The starting design is a 123-residue nanobody (VHH) that sits against a BrnT family toxin from Paracoccaceae, using all three CDRs and part of its framework.

Target sequence: MTRLFTWDETKRLKTLEKHGLDFLDVISIFAADHLIIPARSDAEDRFAAIADWNGIMVAVFFTIRGDTTRIITARRARRHERNLYQTLYTRRDQENGIPH

Starting binder: EVQLLESGGGEVQPGGSLRLSCAASGFTFSDAIMSWYRQAPGKQREWVSVISLTGNTNYAESVKGRFTISRDNAKNTLYLQMSSLRAEDTAVYYCAKLEFGLGSAPGGRANYWGQGTLVTVKP

Backbone model:
Amino acid sequence: MTRLFTWDETKRLKTLEKHGLDFLDVISIFAADHLIIPARSDAEDRFAAIADWNGIMVAVFFTIRGDTTRIITARRARRHERNLYQTLYTRRDQENGIPH
Amino acid sequence: EVQLLESGGGEVQPGGSLRLSCAASGFTFSDAIMSWYRQAPGKQREWVSVISLTGNTNYAESVKGRFTISRDNAKNTLYLQMSSLRAEDTAVYYCAKLEFGLGSAPGGRANYWGQGTLVTVKP
């Protein structure tokens, strides 16, 4: 079956155990409010999607391979990442009345 | 061809309830990440709720505790149960199906949209 998302199953289980974040659930942020920022990568273009998932700010790391998004890992967002998200979704509405 | 048809909108008093439905066809519904968006007059479309492939849900802060998203995979239907409605909930509500891989943007996100159903909460 062709899927929009792929990942390493061992990494999914490790991430779930370590951070309480299941790739099967957190990829839903792509269908919700989120902010995409570049992430460091020596070998490929990597990105982080920052979003609120059930009251927890998360960072979901991914790369694009053709029509498929490969999920690399996920963790709770750090302070800088949370600040960027808040600026986009809180102050932008107030400043011009139009979300992004 | 993907088709999404919203229904269930109408006029309601503050504090009232409505249940929106979205009939879906043209894709394998159980494989799709589905969401609701809304657009109030003079504002941009905003995210309301999402339901994951495993049935877990999330909500915009403005609707948490008042709205419930659900799906019936046997009927290919997405629902939004709205309760404790307020005047600021007045909007056209859209069913959305996540489509990935369209365009060149990193993590490119495109939604297929329905036509919308109008919810009016009288002041």
């Amino acid at each position: 079956m062709t899927r929009l998302f792929t990942w390493d199953e061992t990494k999914r289980l490790k991430t779930l155990e370590k951070h309480g974040l299941d790739f099967l659930d957190v990829i839903s942020i792509f269908a919700a409010d989120h902010l995409i920022i570049p992430a460091r990568s020596d070998a490929e273009d990597r990105f982080a999607a920052i979003a609120d998932w059930n009251g927890i700010m998360v960072a979901v790391f991914f790369t694009i391979r053709g029509d498929t998004t490969r999920i690399i890992t996920a963790r709770r967002a750090r302070r800088h990442e949370r600040n960027l998200y808040q600026t986009l979704y809180t102050r932008r509405d107030q400043e011009n009345g139009i979300p992004h | 061809e993907v088709q999404l048809l919203e229904s269930g909108g109408g006029e309601v008093q503050p504090g009232g309830s409505l249940r929106l439905s979205c009939a879906a066809s043209g894709f394998t519904f159980s494989d799709a990440i589905m969401s609701w968006y809304r657009q109030a007059p003079g504002k941009q479309r905003e995210w309301v709720s999402v339901i994951s492939l495993t049935g877990n849900t999330n909500y915009a802060e403005s609707v948490k505790g008042r709205f419930t998203i659900s799906r019936d995979n046997a009927k290919n239907t997405l629902y939004l149960q709205m309760s404790s409605l307020r005047a600021e909930d007045t909007a056209v509500y859209y069913c959305a199906k996540l489509e990935f891989g369209l365009g060149s943007a990193p993590g490119g996100r495109a939604n297929y949209w329905g036509q919308g159903t109008l919810v009016t909460v009288k002041p």

Numbering runs sequentially along each chain and follows no antibody scheme. All structures and outcomes here are computed predictions, and none has been measured.

In the binder's CDR2, Ser52, Thr54 and Asn56 hydrogen-bond to target Asp25, while Val50 and Asn58 lie against target Trp53. Ile33 of CDR1 covers target Ile27 and Ser28, and binder Ser35 and Tyr37 hydrogen-bond to the backbone of target Ala31. From CDR3, Leu98 and Phe100 meet a hydrophobic patch around target Phe30. The framework adds Trp47, resting on target Ala32 and Asp33, and Lys64, in a salt bridge with target Asp52. Each round is compared with the baseline, the best design so far.

## Round 1: R109L

Swapping R109L into CDR3 is predicted to be strongly deleterious. Arg109 has no consistent contact with the target, yet the leucine variant cannot be placed with confidence. The contacts do not explain the loss, and the starting design remains the baseline.

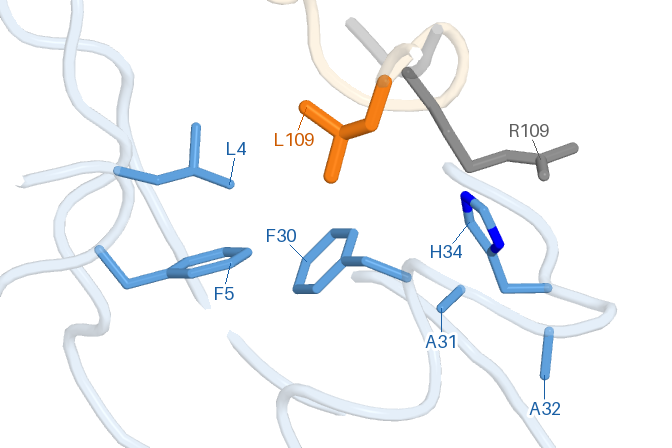
R109L, with the old side chain in gray, the new one in orange, and target residues including Phe30, Ala31 and His34 in blue. Each close-up shows one of several predicted models, with close polar atoms joined by dashes; the discussion ignores those that don't recur across predictions.

## Round 2: N56G

With N56G in CDR2, the design ranks far worse. Glycine lacks the amide that hydrogen-bonds to target Asp25, and no reliable pose emerges. The missing bond, a floppier loop or both may be responsible.

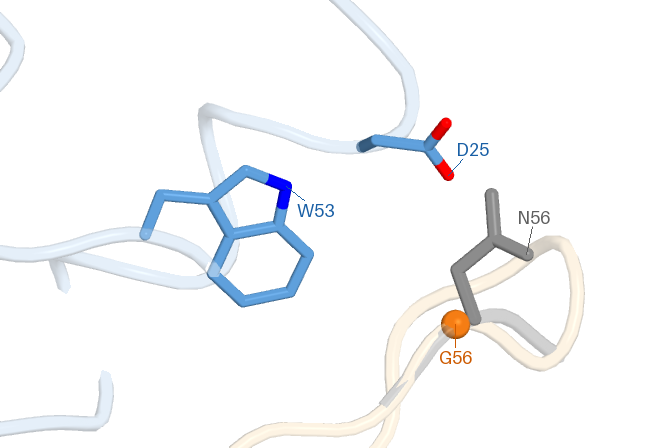
N56G beside target Asp25 and Trp53.

## Round 3: I33R

The CDR1 swap I33R makes the modelled interface deteriorate sharply. Isoleucine lies against Ile27 and Ser28 on a target helix, whereas the arginine variant has no clear placement. A long, charged side chain probably fits poorly where a compact hydrophobic one sits.

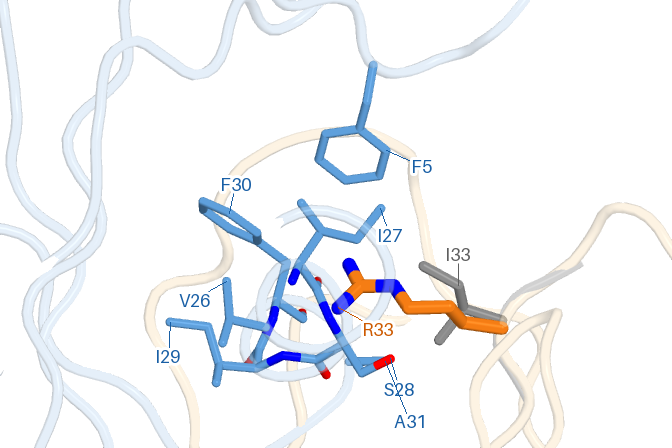
I33R overlaid on the baseline pose, near target Ile27, Ser28 and Phe30.

## Round 4: L53V

L53V, in CDR2, ranks far worse than the baseline. Leu53 only grazes target Leu24 and Ser28, so its contacts hardly account for the pose becoming uncertain. Valine branches closer to the backbone and might disturb the loop's shape.

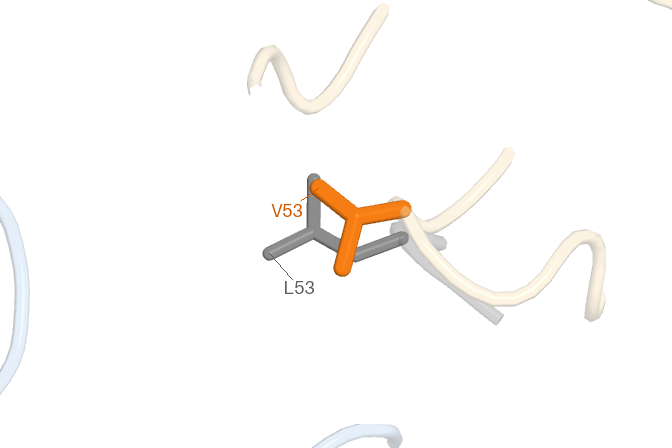
L53V, with no target residue near enough to be drawn.

## Round 5: L98V

The CDR3 swap L98V is predicted to be highly deleterious. Leucine nestles against target Phe5, Phe30 and Ala31, and with valine the complex is no longer well defined. The shorter side chain, although still hydrophobic, probably cannot reach far enough into this patch.

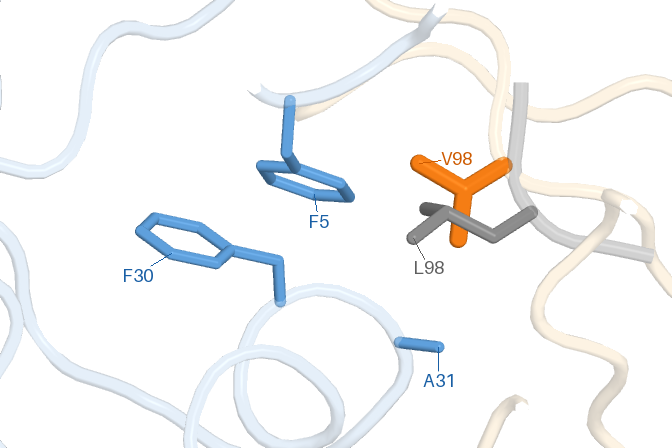
L98V with target Phe5, Phe30 and Ala31.

## Round 6: S52H

After S52H in CDR2, the modelled interface deteriorates severely. The small serine sits close enough to target Asp25 to hydrogen-bond with it, while the histidine variant finds no dependable pose. Crowding by the imidazole ring is a likely cause.

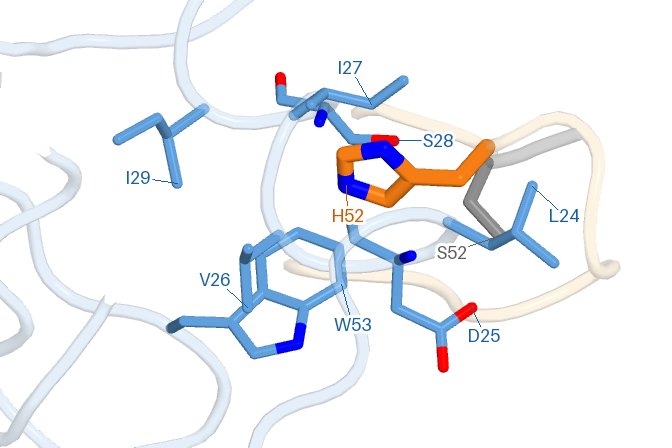
S52H overlaid on the baseline pose, among target Asp25, Ser28 and Trp53.

## Round 7: S52P

S52P, at the same position, ranks far worse. The arrangement with serine next to target Asp25 gives way to an uncertain one. Proline restricts the backbone and removes its amide hydrogen, which may distort CDR2. The baseline is still the starting design.

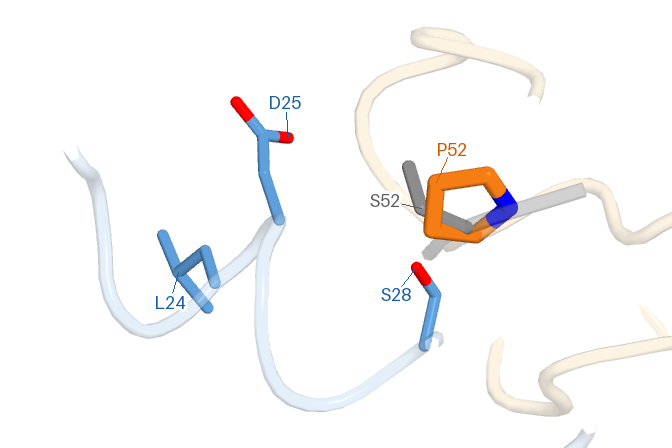
S52P near target Leu24, Asp25 and Ser28.

## Round 8: R109L and N111F

With R109L and N111F together in CDR3, the modelled interface improves. Neither original residue has a lasting contact, but Leu109 now lies on target Phe30 and Phe111 on target Ala31. Binder Pro106 also comes to rest against target Ile36.

The pair plausibly extends the hydrophobic cover over the target helix. Since R109L alone ranks far worse, the leucine appears to depend on Phe111, though N111F is not tried by itself. Both swaps enter the baseline.

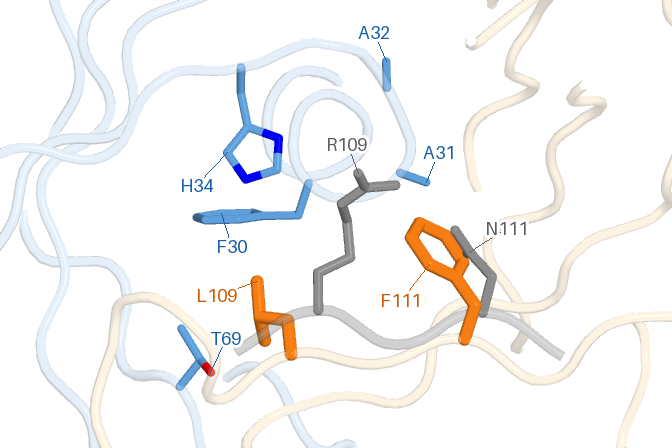
R109L and N111F with target Phe30, Ala31, Ala32 and His34.

## Round 9: T54W

T54W in CDR2 is predicted to be strongly deleterious. Threonine both touches target Leu24 and hydrogen-bonds to target Asp25, and the tryptophan variant has no trustworthy placement. The indole lacks the hydroxyl and is probably too large for the site.

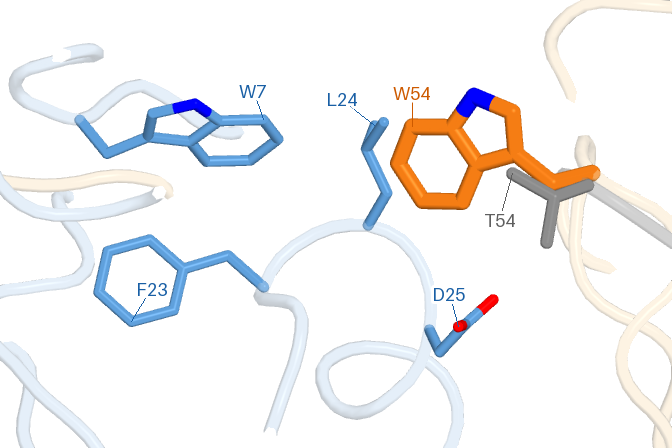
T54W overlaid on the baseline pose, by target Trp7, Phe23, Leu24 and Asp25.

## Round 10: D31P and G103F

Combining D31P in CDR1 with G103F in CDR3 gives a design that ranks far worse. In the baseline, Asp31 just brushes target Met1 and Gly103 skims target Ile64, while the variant's pose is unresolved. Adding a proline or replacing a glycine could each alter a loop's shape, and the effects cannot be separated.

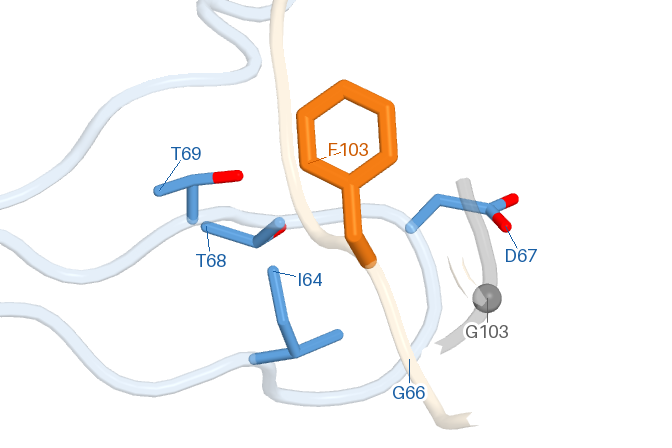
G103F overlaid on the baseline pose, near target Ile64, Asp67 and Thr69.

## Round 11: E99D

The CDR3 swap E99D is predicted to be neutral. Glu99 has no regular partner on the target, and Asp99 makes only glancing contact with target Leu4. Binder Leu109 picks up target His34, to no evident benefit. A shorter side chain of the same charge seems tolerated here, but the baseline keeps Glu99.

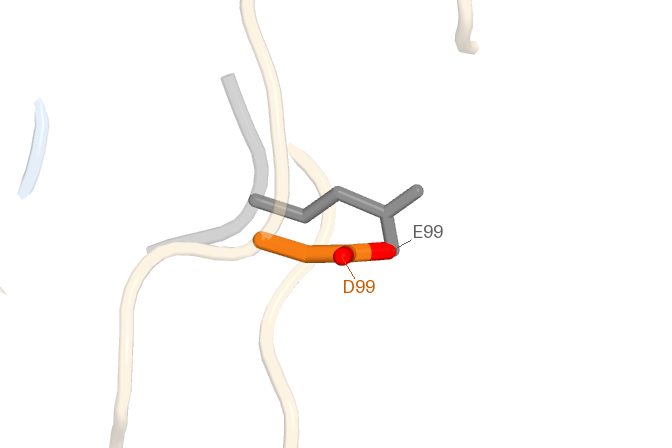
E99D, with no target residue close enough to appear.

## Round 12: F100Y

F100Y in CDR3 ranks better and is carried forward. In the baseline, Phe100 lies against target Leu4 and Phe5, whereas Tyr100 only lightly touches Leu4, so the contacts do not explain the gain. One possibility is that the added hydroxyl suits a partly exposed position at the edge of the patch.

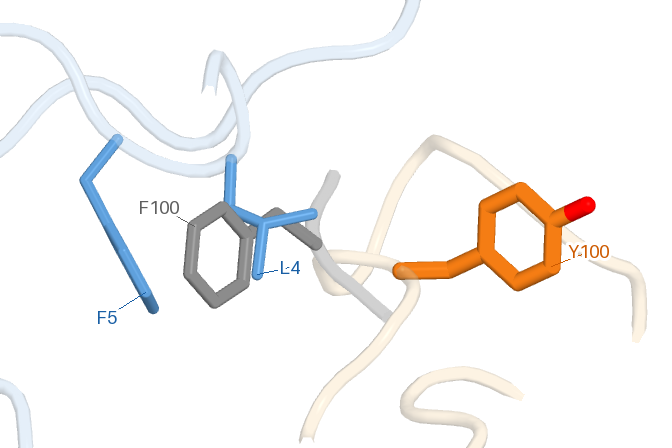
F100Y beside target Leu4 and Phe5.

## Round 13: V50M and S52L

When V50M and S52L are made together in CDR2, the modelled interface deteriorates sharply. Val50 fits against target Ser28, Ala32 and Trp53, and Ser52 touches the same tryptophan while bonding to target Asp25. The variant cannot be positioned reliably. Both swaps add bulk to what looks like a tight space, though neither can be blamed alone.

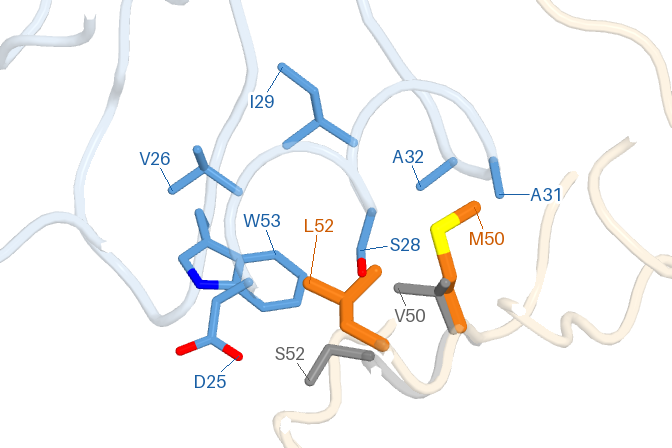
V50M and S52L overlaid on the baseline pose, with target Asp25, Ser28, Ala32 and Trp53.

## Round 14: V50P

The single swap V50P is predicted to be highly deleterious. Valine's fit against target Ser28, Ala32 and Trp53 is replaced by no convincing arrangement. Proline is of similar size, so the likelier problem is disruption of the binder strand that leads into the CDR2 loop.

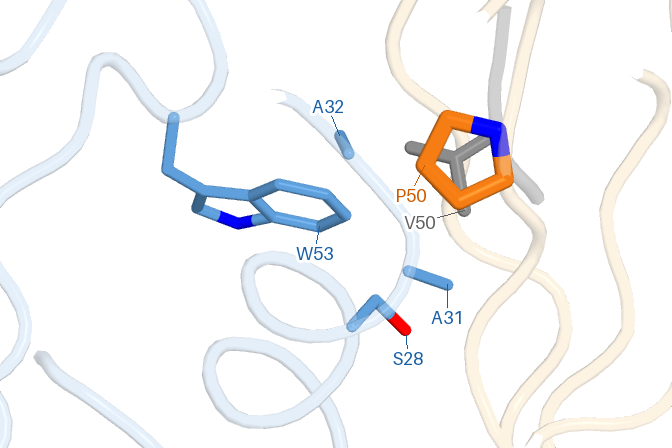
V50P near target Ser28, Ala31, Ala32 and Trp53.

## Round 15: N58Q

With N58Q in CDR2, the design ranks worse. Asparagine hydrogen-bonds to the backbone of target Asp52 and leans on target Trp53. Glutamine keeps these contacts and adds bonds to the target's Asp52 side chain and Asn54 backbone, so lost contacts are not the explanation. The longer, more flexible side chain may be costlier to hold in place, and Asn58 stays.

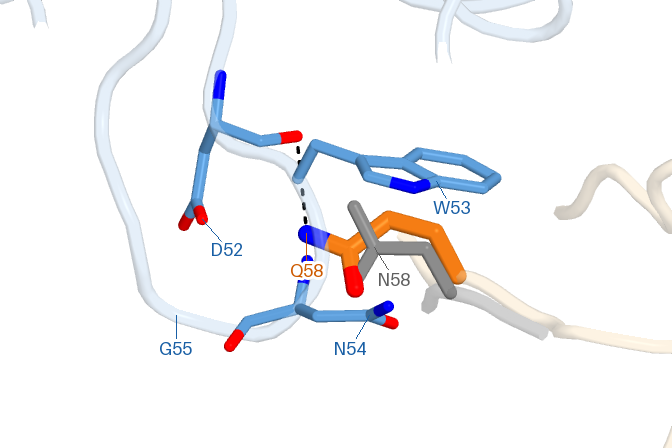
N58Q with target Asp52, Trp53 and Asn54.

## Round 16: T54H

T54H in CDR2 causes a large deterioration of the modelled interface. Threonine hydrogen-bonds to target Asp25, while histidine leaves the pose in doubt even though it can also donate a hydrogen bond. Together with T54W, this suggests that the position needs a small side chain and accommodates rings poorly.

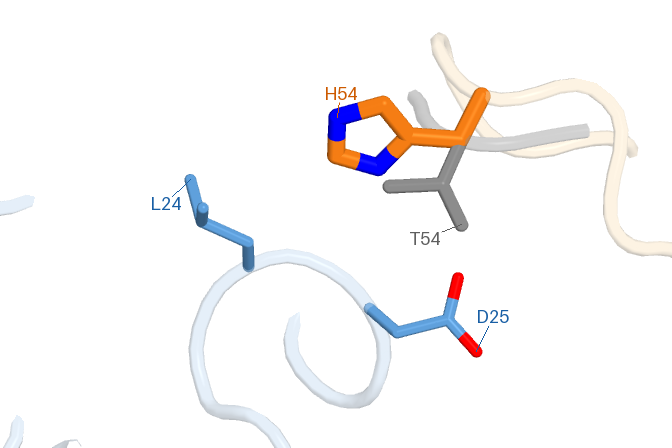
T54H beside target Leu24 and Asp25.

## Round 17: S52A

The CDR2 swap S52A is predicted to be beneficial and joins the baseline. Alanine gives up serine's hydrogen bond to target Asp25 but stays against target Trp53. Nearby, binder Thr54 now packs against Asp25, and binder Asn58 gains a hydrogen bond to the backbone of target Asn54.

The hydroxyl thus appears dispensable, and removing it may let the loop settle more snugly. The poor results with histidine, proline and the leucine-containing pair probably reflect size or backbone shape more than the lost bond.

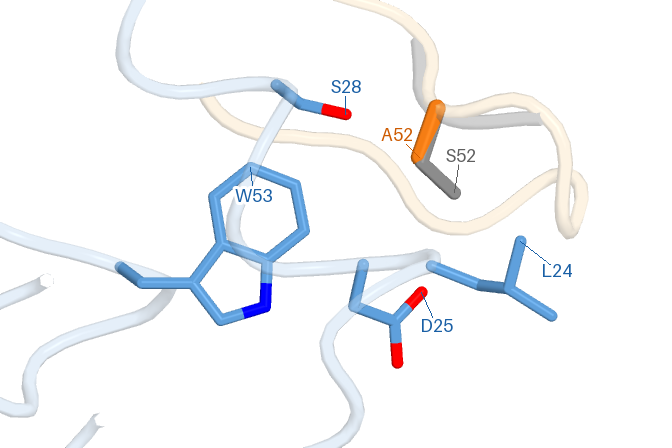
S52A among target Leu24, Asp25, Ser28 and Trp53.

## Round 18: A52S and L109G

Pairing A52S in CDR2 with L109G in CDR3 ranks worse, and neither swap is kept. Ser52 recovers its hydrogen bond to target Asp25, but binder Thr54 loses its packing on that residue. Gly109 has no side chain to replace leucine's contact with target Phe30. Because A52S undoes a favorable swap, the share of the loss due to L109G is unclear.

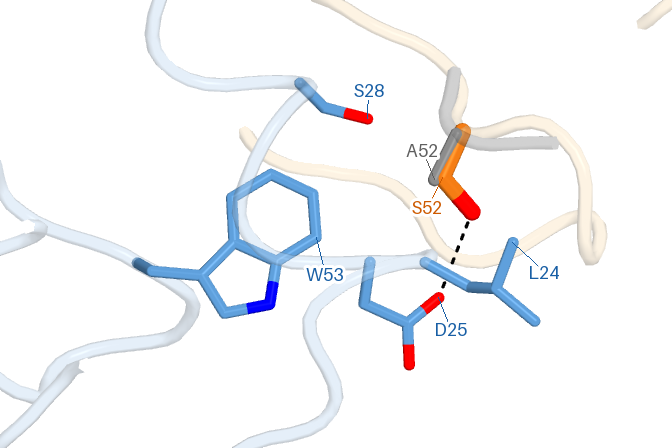
A52S among target Leu24, Asp25, Ser28 and Trp53.

## The resulting design and what the target favors

The best design overall comes from round 17. It carries S52A, F100Y, R109L and N111F, ranks far better than the start, and has a confidently predicted interface.

Final binder: EVQLLESGGGEVQPGGSLRLSCAASGFTFSDAIMSWYRQAPGKQREWVSVIALTGNTNYAESVKGRFTISRDNAKNTLYLQMSSLRAEDTAVYYCAKLEYGLGSAPGGLAFYWGQGTLVTVKP

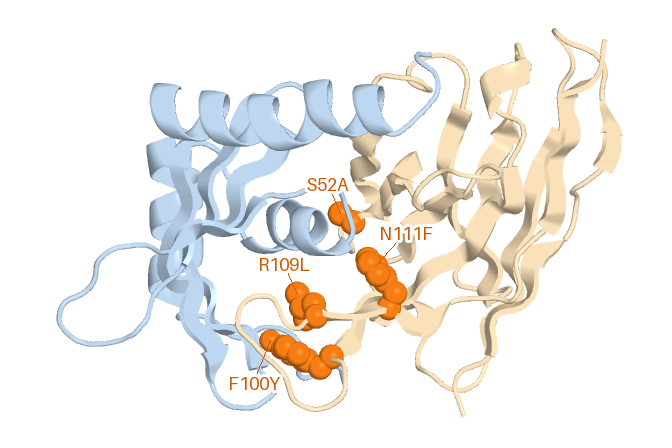
The whole final complex, with the target in pale blue, the binder in pale orange and the side chains that differ from the start as orange spheres.

The predictions favor hydrophobic cover over the target's helical Ile27, Phe30 and Ala31 and its nearby Leu4 and Phe5. On the binder, that means isoleucine at 33, the full reach of leucine at 98, and Leu109 together with Phe111. Tyrosine is preferred over phenylalanine at binder position 100, where it meets target Leu4 and Asp67 in the final model. Binder Ser35 and Trp47 keep their starting contacts, but are never varied.

Around target Asp25 and Trp53, the predictions favor compact side chains in CDR2. Val50 and Ala52 supply close packing, Thr54 and Asn56 hydrogen-bond to the aspartate, and Asn58 bonds to the target backbone beside the tryptophan.

The swaps to avoid on the binder, by these predictions, are bulky residues at 52 or 54, proline at 50 or 52, arginine at 33, glycine at 56, valine at 53 or 98, and Leu109 without Phe111. Extra hydrogen bonds are a poor guide by themselves: Gln58 adds them and ranks worse, while Ala52 gives up its own and ranks better.